# Mutating an antibody against a Saprospiraceae protein

Our starting design is an antibody Fv lying across the strands and loops of a T9SS type A sorting domain-containing protein from a Saprospiraceae bacterium. Every structure and binding outcome here is computed; none is measured.

The target: MISFNSHQNFIKIEIFPNPAKENFVINVLDYNAEKMHLELFNLTGKRILIQRLFEGSNGIELGSVSSGVFVVKIFEQGRLVKSEKLIRL

The starting Fv: VH: EVQLQQSGPELVKPGASVKISCKASGYTFAVNFMNWVKQSHGKSLEWIGDISTMPDYASYNQKFKARATLTVDKSSSTAYMELRSLTSEDSAVYYCVKDQTYSIDGGISVVWGTGTTVTVSS VL: DIVMTQSPASLAVSLGQRATISCRASKSVYEFDINFLHWYQQKPGQPPKLLIYLASKLQSGVPVRFSGSGSGTDFTLNIHPVEEEDVATYYCQHHLFDHSTFGSGTKLEIK

Predicted structure:
Amino acid sequence: MISFNSHQNFIKIEIFPNPAKENFVINVLDYNAEKMHLELFNLTGKRILIQRLFEGSNGIELGSVSSGVFVVKIFEQGRLVKSEKLIRL
Amino acid sequence: EVQLQQSGPELVKPGASVKISCKASGYTFAVNFMNWVKQSHGKSLEWIGDISTMPDYASYNQKFKARATLTVDKSSSTAYMELRSLTSEDSAVYYCVKDQTYSIDGGISVVWGTGTTVTVSS
Amino acid sequence: DIVMTQSPASLAVSLGQRATISCRASKSVYEFDINFLHWYQQKPGQPPKLLIYLASKLQSGVPVRFSGSGSGTDFTLNIHPVEEEDVATYYCQHHLFDHSTFGSGTKLEIK
Repeated sequence: MISFNSHQNFIKIEIFPNPAKENFVINVLDYNAEKMHLELFNLTGKRILIQRLFEGSNGIELGSVSSGVFVVKIFEQGRLVKSEKLIRL
Repeated sequence: EVQLQQSGPELVKPGASVKISCKASGYTFAVNFMNWVKQSHGKSLEWIGDISTMPDYASYNQKFKARATLTVDKSSSTAYMELRSLTSEDSAVYYCVKDQTYSIDGGISVVWGTGTTVTVSS
Repeated sequence: DIVMTQSPASLAVSLGQRATISCRASKSVYEFDINFLHWYQQKPGQPPKLLIYLASKLQSGVPVRFSGSGSGTDFTLNIHPVEEEDVATYYCQHHLFDHSTFGSGTKLEIK
């Protein structure tokens, strides 16, 4: 079975807590992660913040973000690798 | 209100090291980036590097990479910049700068520290 | 590395006139459909103060007589009308993640 990119390029990403209050964590597991960033979108599809991510636990500050429902999109070198709903209290 | 209070002025000899502190208040220190900027006489600004407070990871301007070390102490909400092998060209004001996210609609969260003057004199 | 070139190095204008400051990047700062270019004001003895972020967005608390424009490599800060408190040095900055570069500054004086 050929899996030359599947297990070495799979990035395990955990996003918690959800719901979140003043901050949340994006935990990037798998050591081959390269140049990653997150983008946070509101329900109208408007991008409201961008932040660089590293391997390990990344803290994301939501101090300026109002309560509501958002979409977290995580990219590796411009490719979308995870999309998840986030509830901000 | 976010505030960044830096340590006081330093007078040092060539070849010595300096370690500047930057104490943060008014926000959750453990979830942002702290940048360091040098301002030389004649007003030029140079980025030294930044450090993420979560995770603890530092990036450096190549010009400073061999001589600078950025650290954080989360328990005291304090960031540090150490600069080694000082020369007279290192005489400058050094700033810490909180820069965490790019907000498209709410403004950018950027706060500058009070500045630390370093004078390198033989 | 991106080099930020500002012009002019100094500028003297009469009160009420327009001041125009230029910043040119050696490489495009447009990424993710955003121009990662900021403008700062610095008065003597003070740290820089953010005026304009992401090329054209006015920072909270900054008067509307400041405006920014441009895209890609060529950017402009405008001050109109110029007031006495605008005497300062102005810097452009490119900053995205671990890349940060400042322009050399433009000193604004009142005639």

Numbering is sequential along each chain. Binder residues carry VH or VL; all others are the target's.

The VH loops form backbone hydrogen bonds with target Ile48, Ile50 and Gly59, and salt bridges with Lys46, Arg52 and Glu61. VL Phe32 and VL Phe97 rest against His37 and Ile50. We compare each design with the incumbent, the best so far.

## VH Thr28Leu, VH Ile104Val and VL Phe97Pro

In this binder, these mutations are predicted to reduce binding sharply. No reliable pose emerges. VL Phe97 covers target His37, Ile50, Gln51 and Arg52, a span proline probably cannot match. Valine shortens VH Ile104 beside Ile48, while VH Thr28 is peripheral.

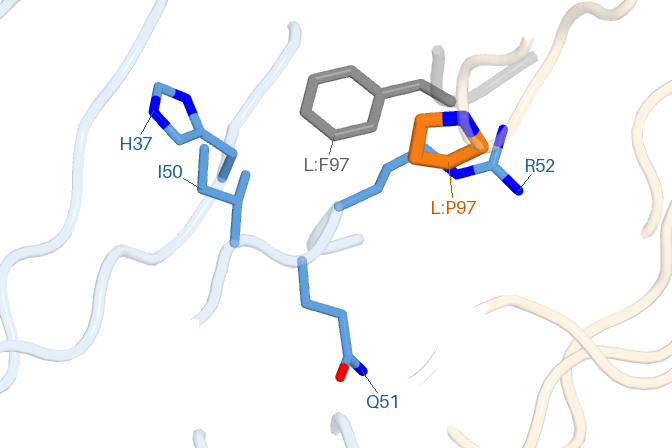
VL Phe97Pro, overlaid on the earlier pose, near target His37, Ile50, Gln51 and Arg52, with the old side chain gray, the new orange and the target blue. In every panel, a dashed line is a polar contact in that particular model; the description keeps to bonds found in a majority of the models.

## VH Asp50Ile, VH Ile104Arg and VL Phe32Asn

We classify this mutant as strongly affinity-reducing in prediction. Its placement is uncertain. Isoleucine cannot keep the salt bridge to target Arg52, asparagine offers Ile50 little nonpolar surface, and VH Arg104 may bring positive charge near Arg47.

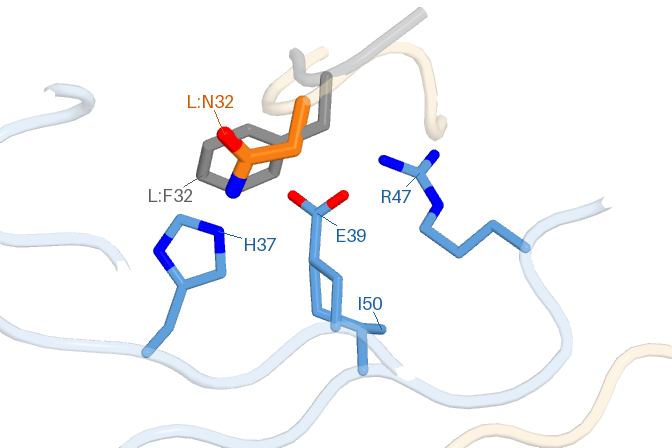
VL Phe32Asn with target His37, Glu39, Arg47 and Ile50.

## VH Ser52Ile, VH Met54Lys and VH Asp105Pro

Here we compute much weaker binding. The model cannot settle on a pose. Lysine puts a charge where VH Met54 lies against target Val25, Ser57 and Gly59, proline forfeits the Lys46 salt bridge, and isoleucine adds bulk near Phe54. Any could contribute.

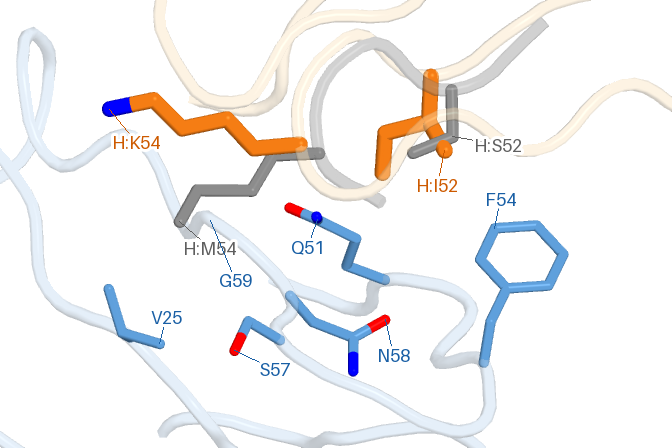
VH Met54Lys and VH Ser52Ile, overlaid on the earlier pose, near target Val25, Phe54, Ser57 and Gly59.

## VH Phe33Glu, VH Gln100Trp and VL Phe32Asp

Should these be adopted, we expect the target to be held far more weakly. No trustworthy pose appears. Acids replace the rings covering target Phe54 and Ile50, plausibly a poor trade, and tryptophan displaces a glutamine hydrogen-bonded to Glu61.

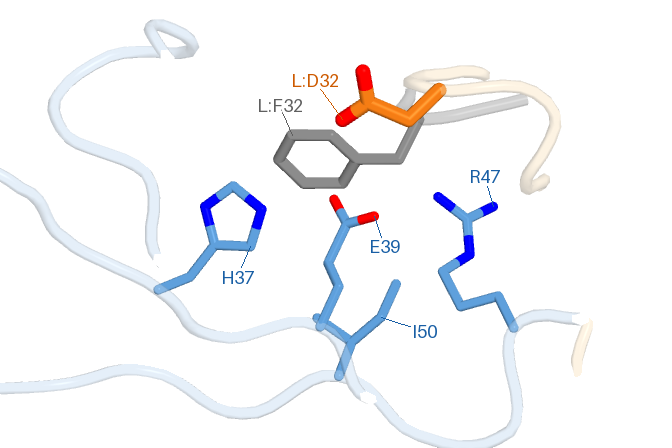
VL Phe32Asp, overlaid on the earlier pose, near target His37, Glu39, Arg47 and Ile50.

## VH Tyr57Phe, VL Phe36Tyr and VL Asp98His

These mutations greatly reduce predicted binding. Yet VH Phe57 still meets target Phe54, VL Tyr36 still grazes Ile50, and VL His98 now reaches Phe54. An acid near Arg52 disappears and VH Phe33 loses Gln51, but the contacts hardly explain such a drop.

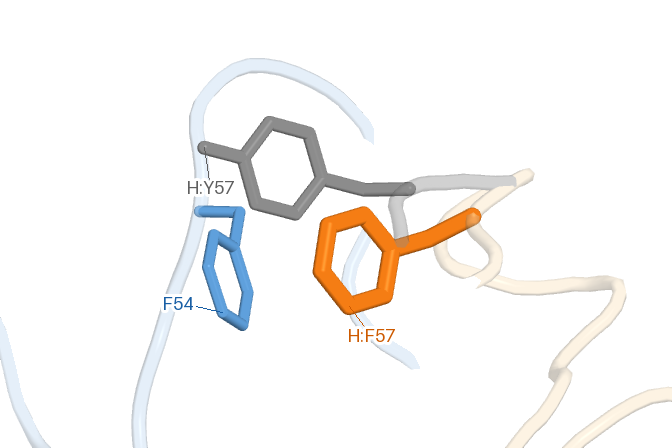
VH Tyr57Phe with target Phe54.

## VH Asp50Thr

This mutant is classed as affinity-enhancing by prediction and becomes the incumbent. The salt bridge to target Arg52 vanishes, and threonine makes no steady contact. Elsewhere, VH Tyr27 meets Glu61 and VH Thr28 hydrogen-bonds to Asn23. Perhaps the Fv settles differently; the local contacts do not explain the gain.

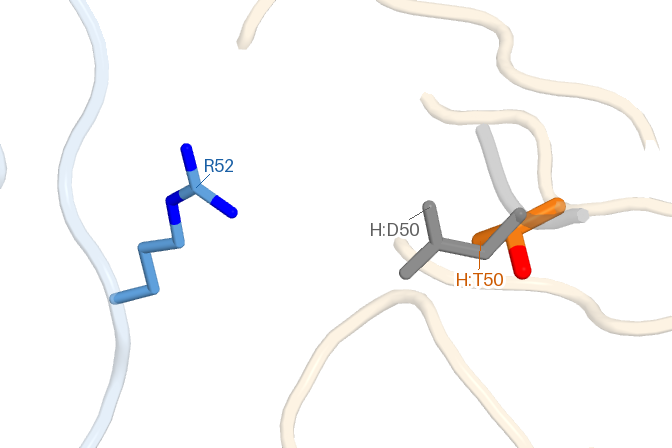
VH Asp50Thr with target Arg52.

## VH Val31Phe, VH Thr50Asp and VH Tyr57His

We compute tighter binding, and all three are carried forward. VH Val31 has no steady contact in the previous incumbent, whereas the larger phenylalanine reaches target Asn23, Gly59 and Ile60. Aspartate restores the Arg52 salt bridge, and histidine keeps a ring against Phe54. The new VH Tyr27 and VH Thr28 contacts disappear. Extra coverage may help, though we cannot divide the credit.

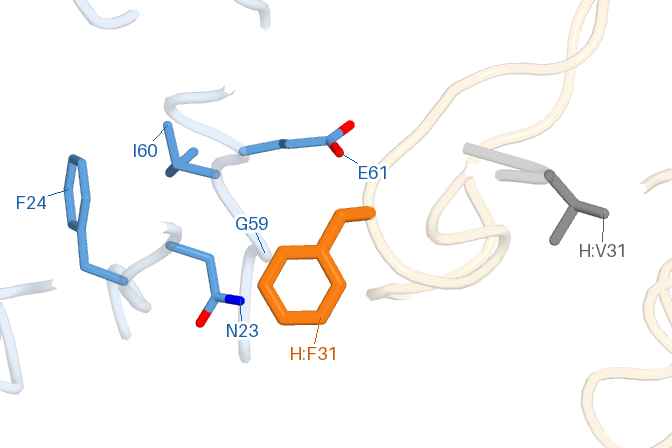
VH Val31Phe, with the old binder overlaid on the new pose, near target Asn23, Gly59 and Ile60.

## VH Phe33Trp, VH Asp105Leu and VL Ile34Tyr

Should these be adopted, the predicted hold tightens, so this design becomes the incumbent. Tryptophan spreads a broader ring over target Gln51, Arg52 and Phe54. Leucine trades the Lys46 salt bridge for nonpolar contact with Lys46 and Ile48. Tyrosine hydrogen-bonds to the backbone of Arg47, which isoleucine only brushes. VH Ser59 and VH Ser103 also gain hydrogen bonds, to Arg52 and Ser64. Together, these suggest a closer fit.

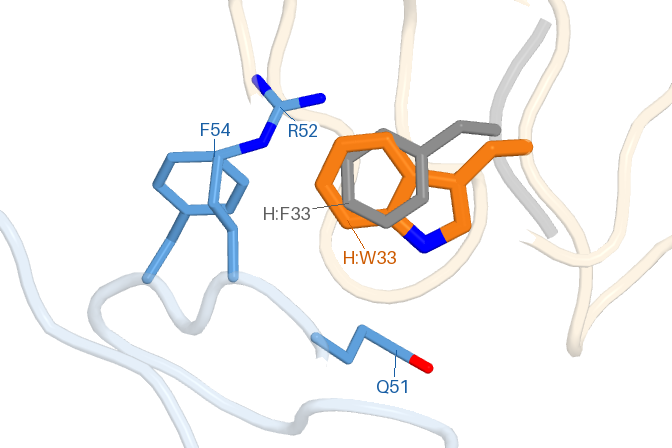
VH Phe33Trp with target Gln51, Arg52 and Phe54.

## VH Phe31Val, VH Gln100Gly and VL Phe32Leu

In this binder, modelled binding falls steeply. The pose becomes unreliable. Smaller side chains replace the rings against target Ile60 and Ile50, suggesting that hydrophobicity alone may not suffice. Glycine may also loosen the loop, although VH Gln100 only skims Glu61.

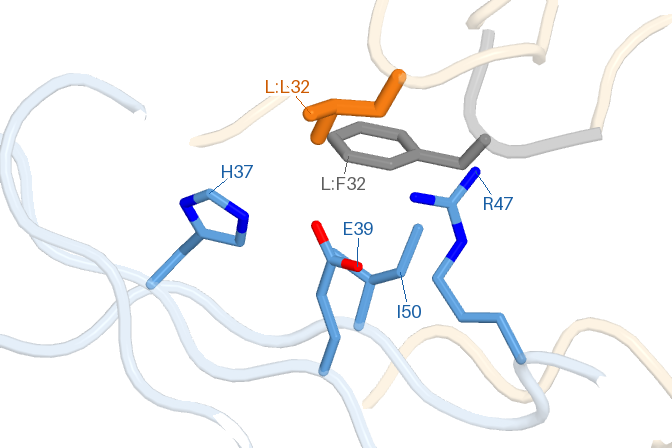
VL Phe32Leu with target His37, Glu39, Arg47 and Ile50.

## VH Trp33Ile, VH Tyr102Gly and VH Ser103Leu

The predicted classification is affinity-reducing. Isoleucine merely grazes target Arg52, giving up Gln51 and Phe54. Glycine keeps the backbone hydrogen bond to Ile50 but loses tyrosine's contact with Ile50 and Gln51, and leucine drops the Ser64 hydrogen bond. The thinner interface probably matters.

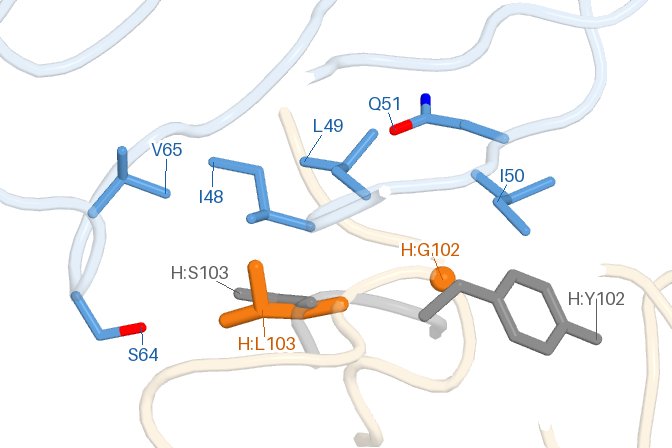
VH Tyr102Gly and VH Ser103Leu with target Ile48, Ile50, Gln51 and Ser64.

## VH Asp50Gln, VH Met54Glu and VL Phe32Gln

Computed binding is far weaker. No dependable pose results. Neutral glutamine cannot form the salt bridge to target Arg52, though the threonine design manages without it. Polar replacements for methionine beside Gly59 and phenylalanine beside Ile50 are therefore plausible suspects.

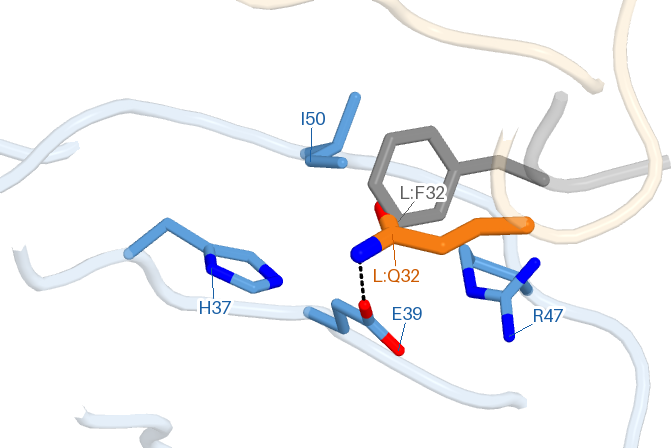
VL Phe32Gln with target His37, Glu39, Arg47 and Ile50.

## VH Pro55Gly, VH Ser59Thr and VL Phe97Leu

Should we adopt these, we expect a weaker hold. Threonine preserves the hydrogen bond to target Arg52. Leucine keeps Arg52 too, but loses His37 and Ile50. Glycine gives up Phe54 and Asn58, and neighbouring VH Met54 loses its backbone bond to Gly59, perhaps because the loop is less rigid. New contacts elsewhere apparently fail to compensate.

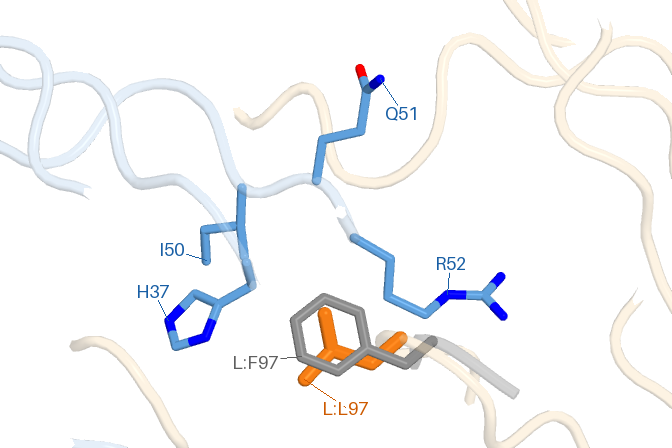
VL Phe97Leu with target His37, Ile50, Gln51 and Arg52.

## VH Thr28Tyr

In this binder, the mutation leaves predicted binding about the same, and the incumbent stays. Both side chains only brush target Glu61, so the ring seems to find little to engage.

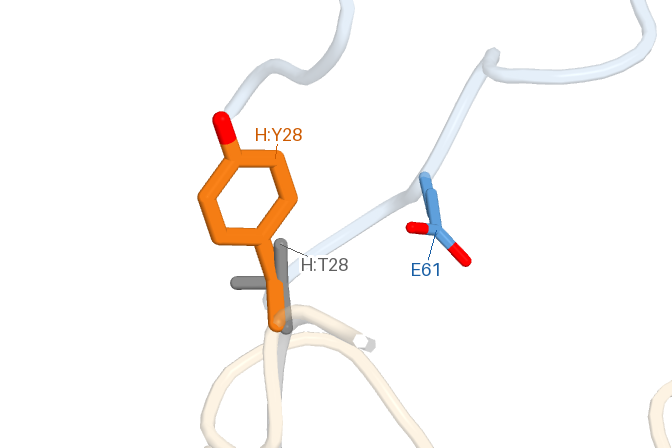
VH Thr28Tyr with target Glu61.

## VH Asn32Asp, VH Trp33Ile and VH Tyr102Gly

Prediction classes this mutant as affinity-reducing. Aspartate turns a hydrogen bond with target Glu61 into a likely repulsion, although VH Lys98 gains a salt bridge there. Isoleucine retains only Gln51, and this time glycine loses even the backbone bond to Ile50.

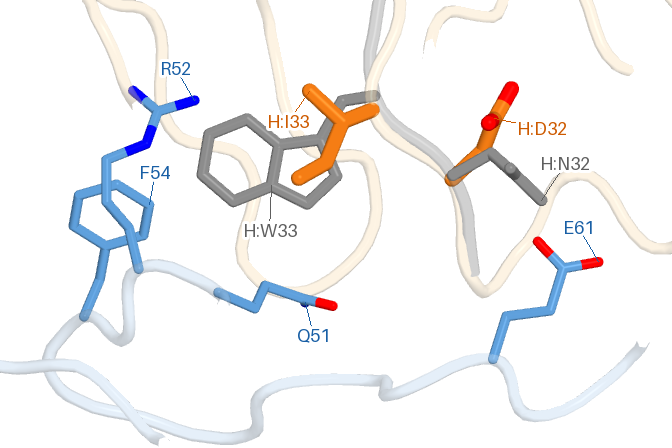
VH Trp33Ile and VH Asn32Asp with target Gln51, Arg52, Phe54 and Glu61.

## VH His57Tyr, VL Phe32His and VL Tyr34Leu

We compute much weaker binding. VH Tyr57 stays against target Phe54. VL His32 keeps Ile50 and hydrogen-bonds to Glu39, but is more polar than phenylalanine. Leucine loses the hydrogen bond to Arg47's backbone, and VH Ser103 releases Ser64. These modest changes only partly explain the fall.

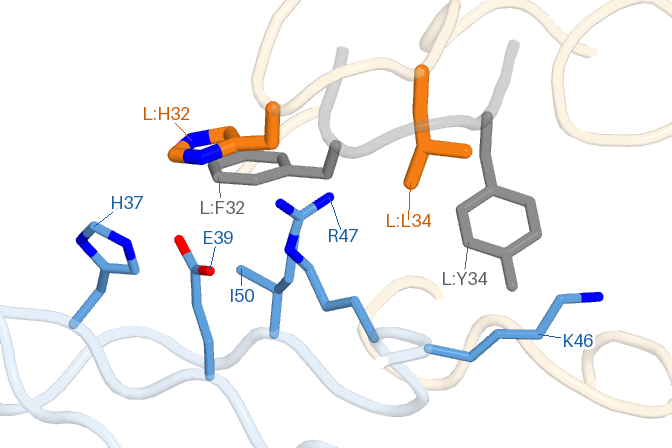
VL Phe32His and VL Tyr34Leu with target His37, Glu39, Arg47 and Ile50.

## VH Asn32Tyr, VH Ser52Met and VL Phe32Thr

Should these be adopted, the modelled hold is far weaker. Tyrosine touches target Glu61 without asparagine's hydrogen bond, and methionine only skims Gln51 and Gly59. Threonine keeps Arg47 but loses Glu39 and Ile50, probably because it is too short.

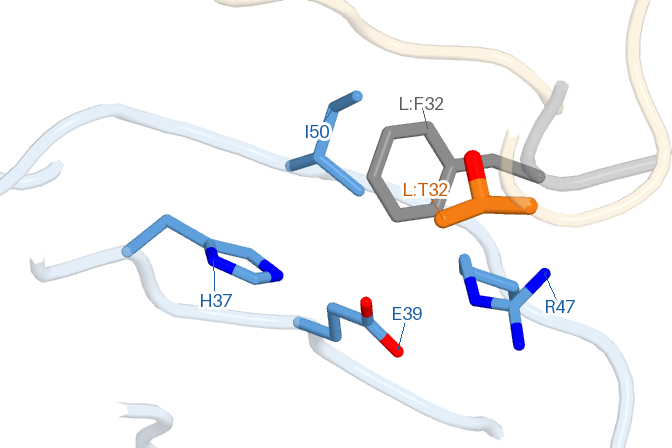
VL Phe32Thr with target His37, Glu39, Arg47 and Ile50.

## What this target wants

The best design carries VH Val31Phe, VH Phe33Trp, VH Tyr57His, VH Asp105Leu and VL Ile34Tyr. It has a confidently modelled interface and is predicted to bind far better than the start.

Its sequence: VH: EVQLQQSGPELVKPGASVKISCKASGYTFAFNWMNWVKQSHGKSLEWIGDISTMPDHASYNQKFKARATLTVDKSSSTAYMELRSLTSEDSAVYYCVKDQTYSILGGISVVWGTGTTVTVSS VL: DIVMTQSPASLAVSLGQRATISCRASKSVYEFDYNFLHWYQQKPGQPPKLLIYLASKLQSGVPVRFSGSGSGTDFTLNIHPVEEEDVATYYCQHHLFDHSTFGSGTKLEIK

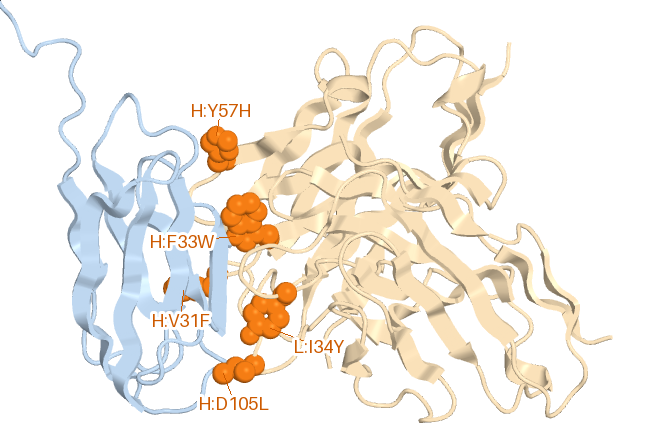
The final complex, with the target pale blue, the binder pale orange and side chains differing from the start as orange spheres.

The predictions favor broad aromatic coverage: VH Phe31 over target Gly59 and Ile60, VH Trp33 over Gln51, Arg52 and Phe54, and VH Tyr102, VL Phe32 and VL Phe97 around Ile50. They favor nonpolar VH Met54 and VH Pro55 along Ser57 to Gly59, and VH Ile104 and VH Leu105 against Ile48, with the backbone hydrogen bonds intact.

Polar partners complete the fit: VH Asn32 for Glu61, VH Ser103 for Ser64, and VL Asp33 and VL Tyr34 for Arg47. VH Asp50 pairs with Arg52, but that bridge appears negotiable.

The predictions discourage shrinking the central rings, charging VH position 54 or placing an acid beside Glu61. Every design replacing VL Phe32 fares far worse. These mutations all come in combinations, however, so each individual preference remains an inference.